Designing a minibinder against the RsbRD N-terminal domain protein of Pyrinomonas

A phenylalanine juts from a helix of the target, and side chains from the starting binder's sheet and a nearby loop gather around its ring. The target is the RsbT co-antagonist protein RsbRD N-terminal domain-containing protein from Pyrinomonas, possibly a single domain of it, and the binder has 63 residues. None of these binders has been made or tested, so all structures and effects on binding are predictions.

Target sequence: MSASSALKIMCEGLRSNVDAITLSWVQRVKHSKRIESDERLTLSQLIDNIPEMIEEICELLTQDEGFDFEKLRAASKHGFMRSVEGYALNELLLELEILRDCVFSFIADYIADKRIAGHEAVRALRQINRYFSDDVLFVVEYYLRHGGLRPRSE

Starting binder: MVRIIKYESEGRLFEFEIEYKGRLYFIFAYVDDDGDVIFHVANANEDPPEEIEKAIKEFIKKL

This is the structural model for those sequences.
Amino acid sequence: MSASSALKIMCEGLRSNVDAITLSWVQRVKHSKRIESDERLTLSQLIDNIPEMIEEICELLTQDEGFDFEKLRAASKHGFMRSVEGYALNELLLELEILRDCVFSFIADYIADKRIAGHEAVRALRQINRYFSDDVLFVVEYYLRHGGLRPRSE
Amino acid sequence: MVRIIKYESEGRLFEFEIEYKGRLYFIFAYVDDDGDVIFHVANANEDPPEEIEKAIKEFIKKL
């Protein structure tokens, strides 16, 4: 089996542009008025493992079926470190939303440049969106457990 | 018992691969300013078993 040609092309685009996407994300986070916790971080701490998350997205795109939690290891590490660094939940969620938008903006331009068929493009965007939606759910559940509400332990 | 298969460290963050009671755990452990260790199970949104936390704390103490 193989992933579709379009998904592989988009994955190669993401991998080749990890630094550009990451720097775009950093700029947007630093200019956001709704995130303050980043002011206490060095640039290296702020970047954290964002490049690894982009690689994780690429791994998802090359899979034909499903997504499991093991593929969120980079995302899980990022959420943990932000919690340790004292981010409020809304700040972390906004960081993730900004990252989703940076990735989508890149992919939209890349789809046009490579003339990727609309059906293939929609399929890829749905998978990328699911990555972020699953990460948001994980982060919310983590904060509920540690923010004074007890998550179900079973 | 708890078997630490491997670990890596970067600053105050430790990453462990651990076998315990037939299950493989991937654990993040962060040592805060007070020397307390905060844990996160990478593959699940749960706390690690107490024996794993104890083993990790003893391992870090000996470094």

That phenylalanine is F80, which forms a hydrophobic patch with target M81 and V84. The positively charged R73 and K77 lie along the same helix, and another helical stretch of the target presents F138, E141, Y142, R145 and H146.

What does H40->Q do on the binder's fourth strand? It is predicted to improve binding and is carried forward. Histidine hydrogen-bonds to target S76 and rests against F80 and Y142. Glutamine gives up that bond but keeps both rings and reaches target F138. Binder N43 also shifts from target F69 to E70, and binder D47 gains a hydrogen bond to target H146, so the benefit may be partly indirect.

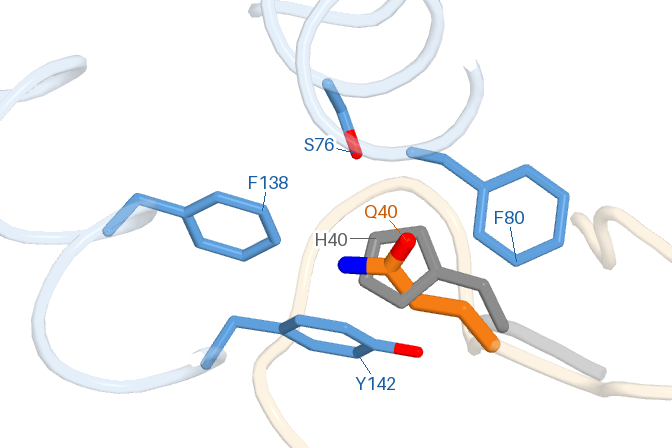
H40->Q, with the old side chain in gray, the new one in orange, and target S76, F80, F138 and Y142 in blue. In every panel, a dashed line is a polar contact in that particular model; the text follows the consensus of the predictions, so the two can differ.

How does F26->H fare on the third strand? The design scores about level with the best design so far, and the change is not kept. Either ring lies against target R73, which suggests that this contact tolerates a more polar partner. Binder N43 rearranges its hydrogen bonds, and D47 loses its bond to target H146.

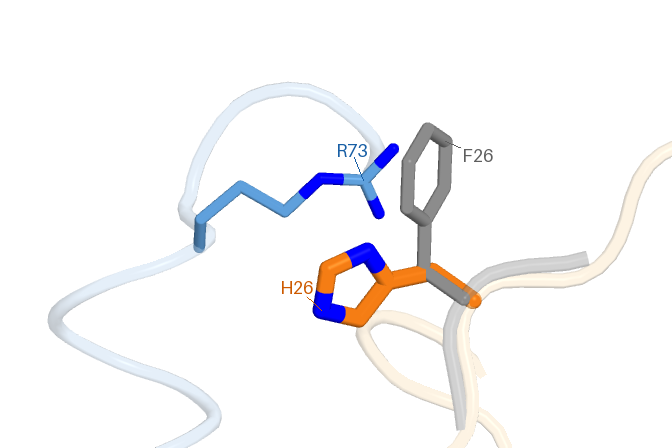
F26->H beside target R73.

What if F26->H comes with the loop change N45->I? Predicted affinity is higher, and both are kept. Isoleucine loses asparagine's hydrogen bond to the backbone of target F138, but still lies against F138, E141 and Y142, adds R145, and bonds through its own backbone to target H146. Since F26->H alone makes little difference, I45 is the likely source of the gain, perhaps because a hydrophobic side chain suits its aromatic neighbors.

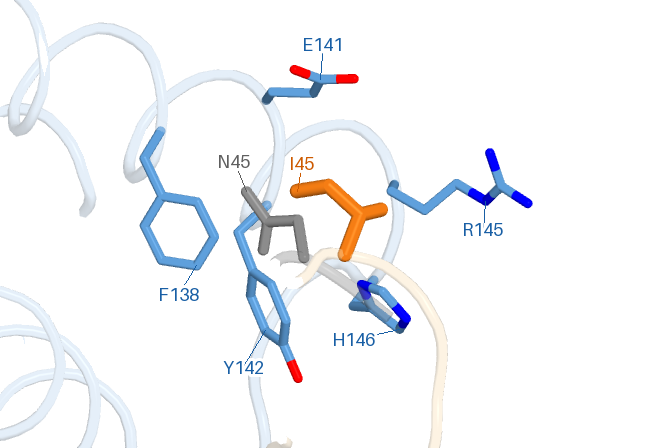
N45->I among target F138, E141, Y142, R145 and H146.

What happens with F28->L on the third strand? This is predicted to impair binding, so F28 stays. Phenylalanine spans target S76, K77 and F80, whereas leucine reaches only F80. The broad ring probably covers the helix in a way that a smaller hydrophobic group cannot.

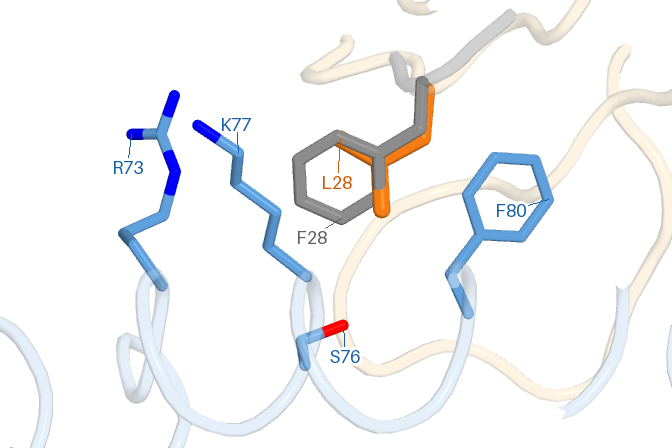
F28->L with target R73, S76, K77 and F80.

And Q40->F, back on the fourth strand? The design scores far below the best design so far and is set aside. Glutamine sits against target F80 and Y142, but with phenylalanine the binder cannot be placed reliably. There are no new contacts to interpret, though a ring larger and less polar than histidine's may fit poorly here.

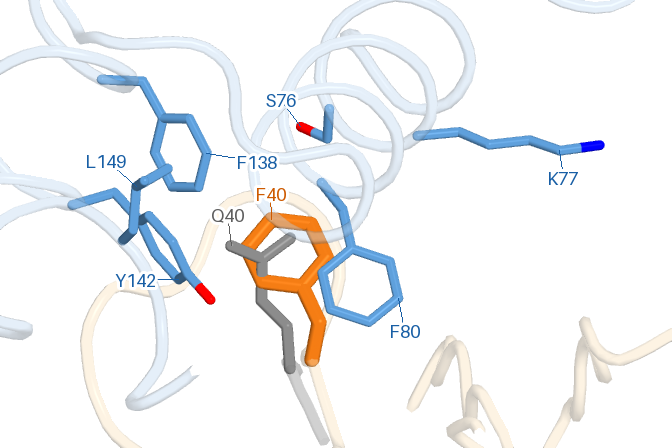
Q40->F with target S76, K77, F80, F138, Y142 and L149.

What comes of pairing F28->G with the loop change D33->R? Predicted affinity is far lower, and neither is kept. No dependable model of the complex emerges. Glycine removes the ring that covers target S76, K77 and F80, while binder D33 has no stable contact to lose. The earlier leucine result makes the missing ring a plausible cause, but the arginine may contribute.

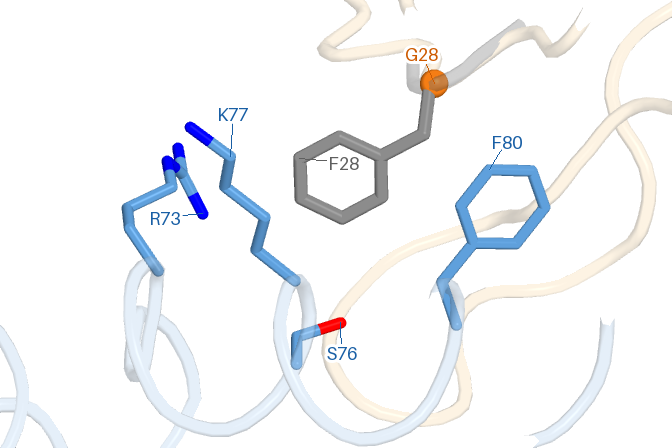
F28->G, laid onto the earlier design's pose, with target R73, S76, K77 and F80.

How do F39->M on the fourth strand and N43->G in the following loop fare? Together they are predicted to improve binding, and both are carried forward. Binder residue 39 only grazes target F80 and Y142 in either form. Glycine drops asparagine's contacts with target F69 and E70 while keeping the backbone hydrogen bond to S76. The contacts do not explain the gain, and neither change can be credited alone.

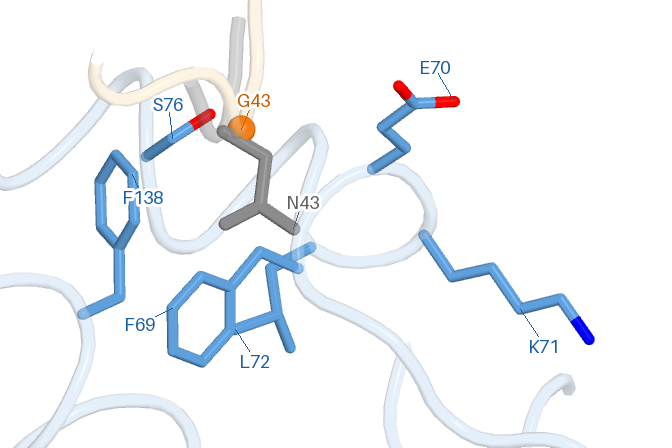
N43->G near target F69, E70, K71, L72, S76 and F138.

What does A44->S do in the same loop? It scores above the best design so far and is kept. Alanine and serine both merely brush target F138 and Y142, so the contacts offer no explanation. An effect on the loop's shape is one possibility.

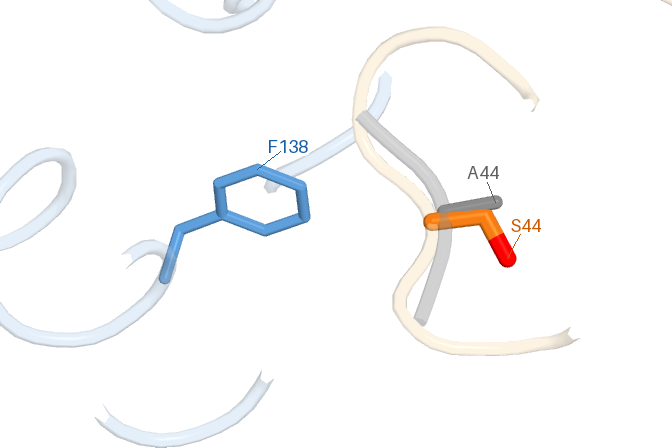
A44->S near target F138.

What about E15->I on the second strand? It is predicted to impair binding severely and is dropped. Isoleucine still leans on target K77 but cannot form glutamate's salt bridge with it. The bridge from binder E17 to target R73 also disappears. Charge pairing along this basic stretch appears to matter more than contact alone.

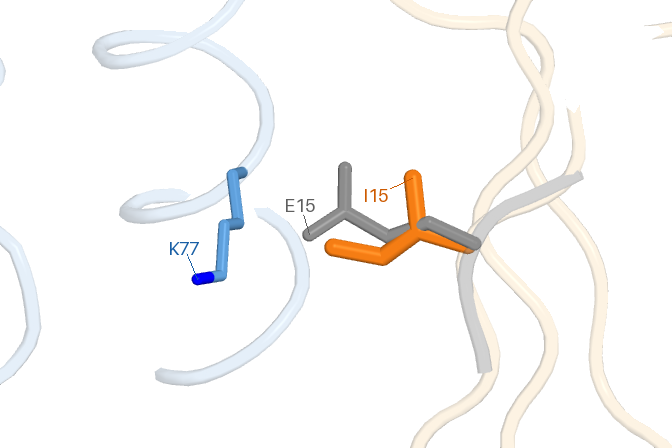
E15->I beside target K77.

What follows from A29->L on the third strand with A42->M in the loop? Predicted affinity is much lower, and both alanines stay. Binder residue 29 hardly meets target F80 either way. Methionine, replacing an alanine that skims target E70 and S76, settles against R73, while binder E17 and H26 lose their contacts with that arginine. It may displace better partners, although L29 could share the blame.

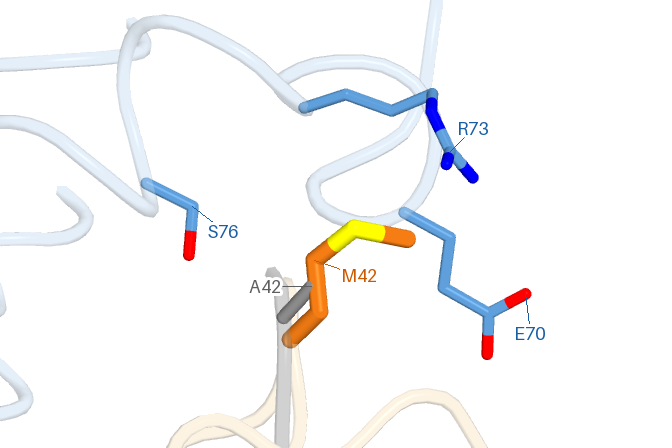
A42->M with target E70, R73 and S76.

How does the binder respond to E15->N with S44->A? This design scores far below the best design so far and is discarded. Neutral asparagine loses both the salt bridge and the packing against target K77. Alanine stays at the fringe of target F138 and Y142, but it undoes an earlier gain, so both changes may carry a cost.

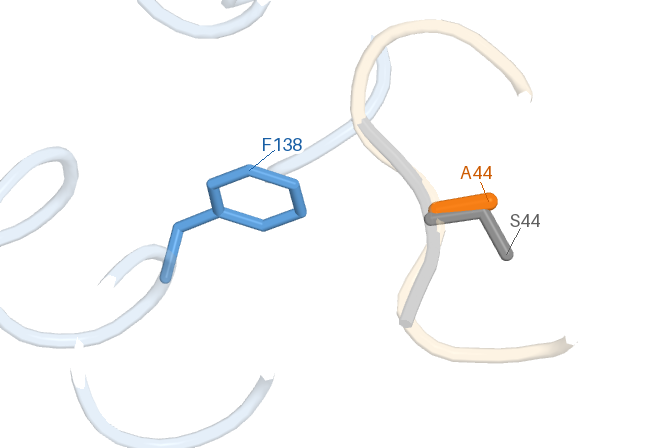
S44->A near target F138.

What if A29->F is combined with A42->D? The pair is predicted to impair binding greatly and is not kept. Binder F29 scarcely reaches target F80. Aspartate gains a salt bridge to target R73 and a hydrogen bond to S76, but binder G43 loses its backbone bond to that serine. The new bonds may come at the expense of the loop's seating, or the bulky F29 may disturb the binder's fold.

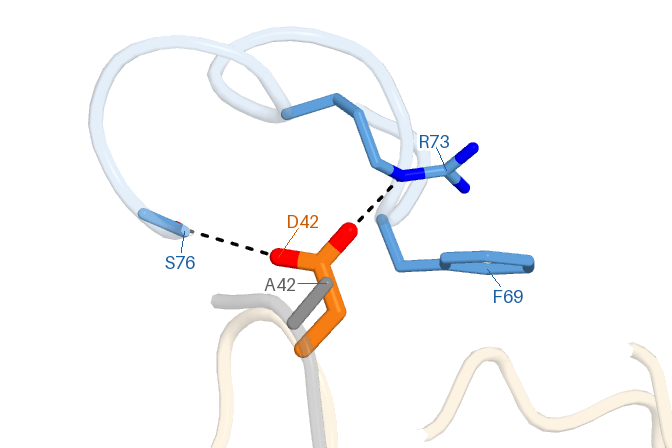
A42->D with target F69, R73 and S76.

What do the loop changes I45->L and E46->D do? Predicted affinity is essentially unchanged, and the best design so far stands. Leucine keeps isoleucine's contacts with target F138, E141, Y142 and H146 and adds F69, while aspartate preserves the salt bridge to target R145. Retaining the hydrophobic and acidic character of this pair seems to be enough.

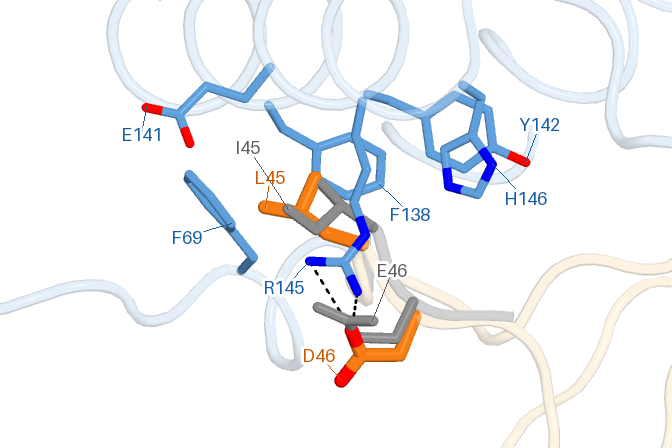
I45->L and E46->D with target F69, F138, E141, Y142, R145 and H146.

Where does S44->E leave the design? It scores far below the best design so far, so serine stays. Serine has little contact with the target, whereas glutamate brings a negative charge close to target E70. Repulsion probably outweighs the contact that binder Q40 gains with target F138.

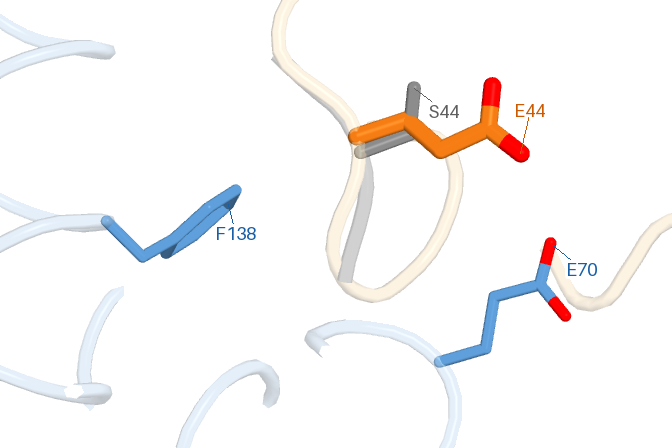
S44->E with target E70 and F138.

How does E15->D compare? Predicted affinity is lower, and glutamate is retained. Aspartate keeps the salt bridge to target K77 but no longer lies along its side chain, and binder E17 loses its bridge to target R73. The setback is smaller than with isoleucine, suggesting that charge matters most and length also helps.

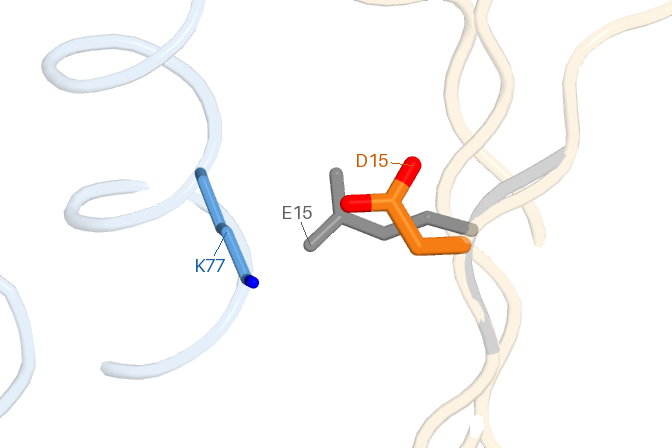
E15->D beside target K77.

What is the effect of the loop changes D32->M and I38->P? They are predicted to improve binding, and both are kept. Aspartate has no lasting contact, while methionine reaches target V84, plausibly extending the cover over the hydrophobic patch. Proline gives up isoleucine's contact with target F80, keeps the one with P151, and may stiffen its loop. Either change, or both, could account for the gain.

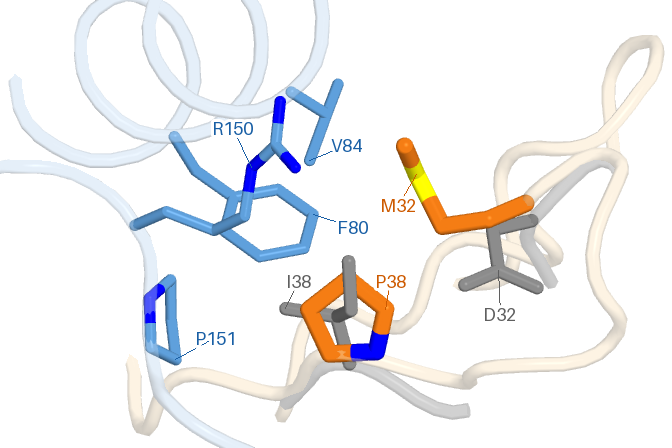
I38->P and D32->M with target F80, V84, R150 and P151.

This design is the best overall. It carries F26->H, D32->M, I38->P, F39->M, H40->Q, N43->G, A44->S and N45->I, scores far above the start, and has a confidently predicted interface.

Final binder: MVRIIKYESEGRLFEFEIEYKGRLYHIFAYVMDDGDVPMQVAGSIEDPPEEIEKAIKEFIKKL

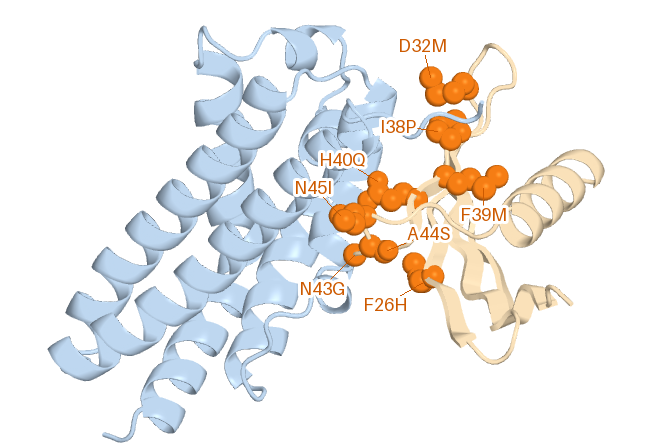
The whole final complex, with the target in pale blue, the binder in pale orange, and side chains that differ from the start as orange spheres.

What, then, does this target want from a binder? The predictions favor hydrophobic cover over target F80, M81 and V84, supplied by binder L13, F28, Y30 and M32, with a full ring at position 28. They favor acidic partners for the target's basic residues: binder E15 for K77, E17 for R73, and an acid at 46 for R145. A ring at binder position 26 also lies against target R73. Around the target's aromatic side chains, they favor glutamine at binder position 40 and a branched hydrophobic residue at 45, while the backbones of binder G43 and I45 bond to target S76 and H146, respectively.

The predictions argue against shrinking binder F28, shortening or neutralizing E15, putting phenylalanine at 40, enlarging 29 and 42 together, and placing a negative charge at 44, close to target E70.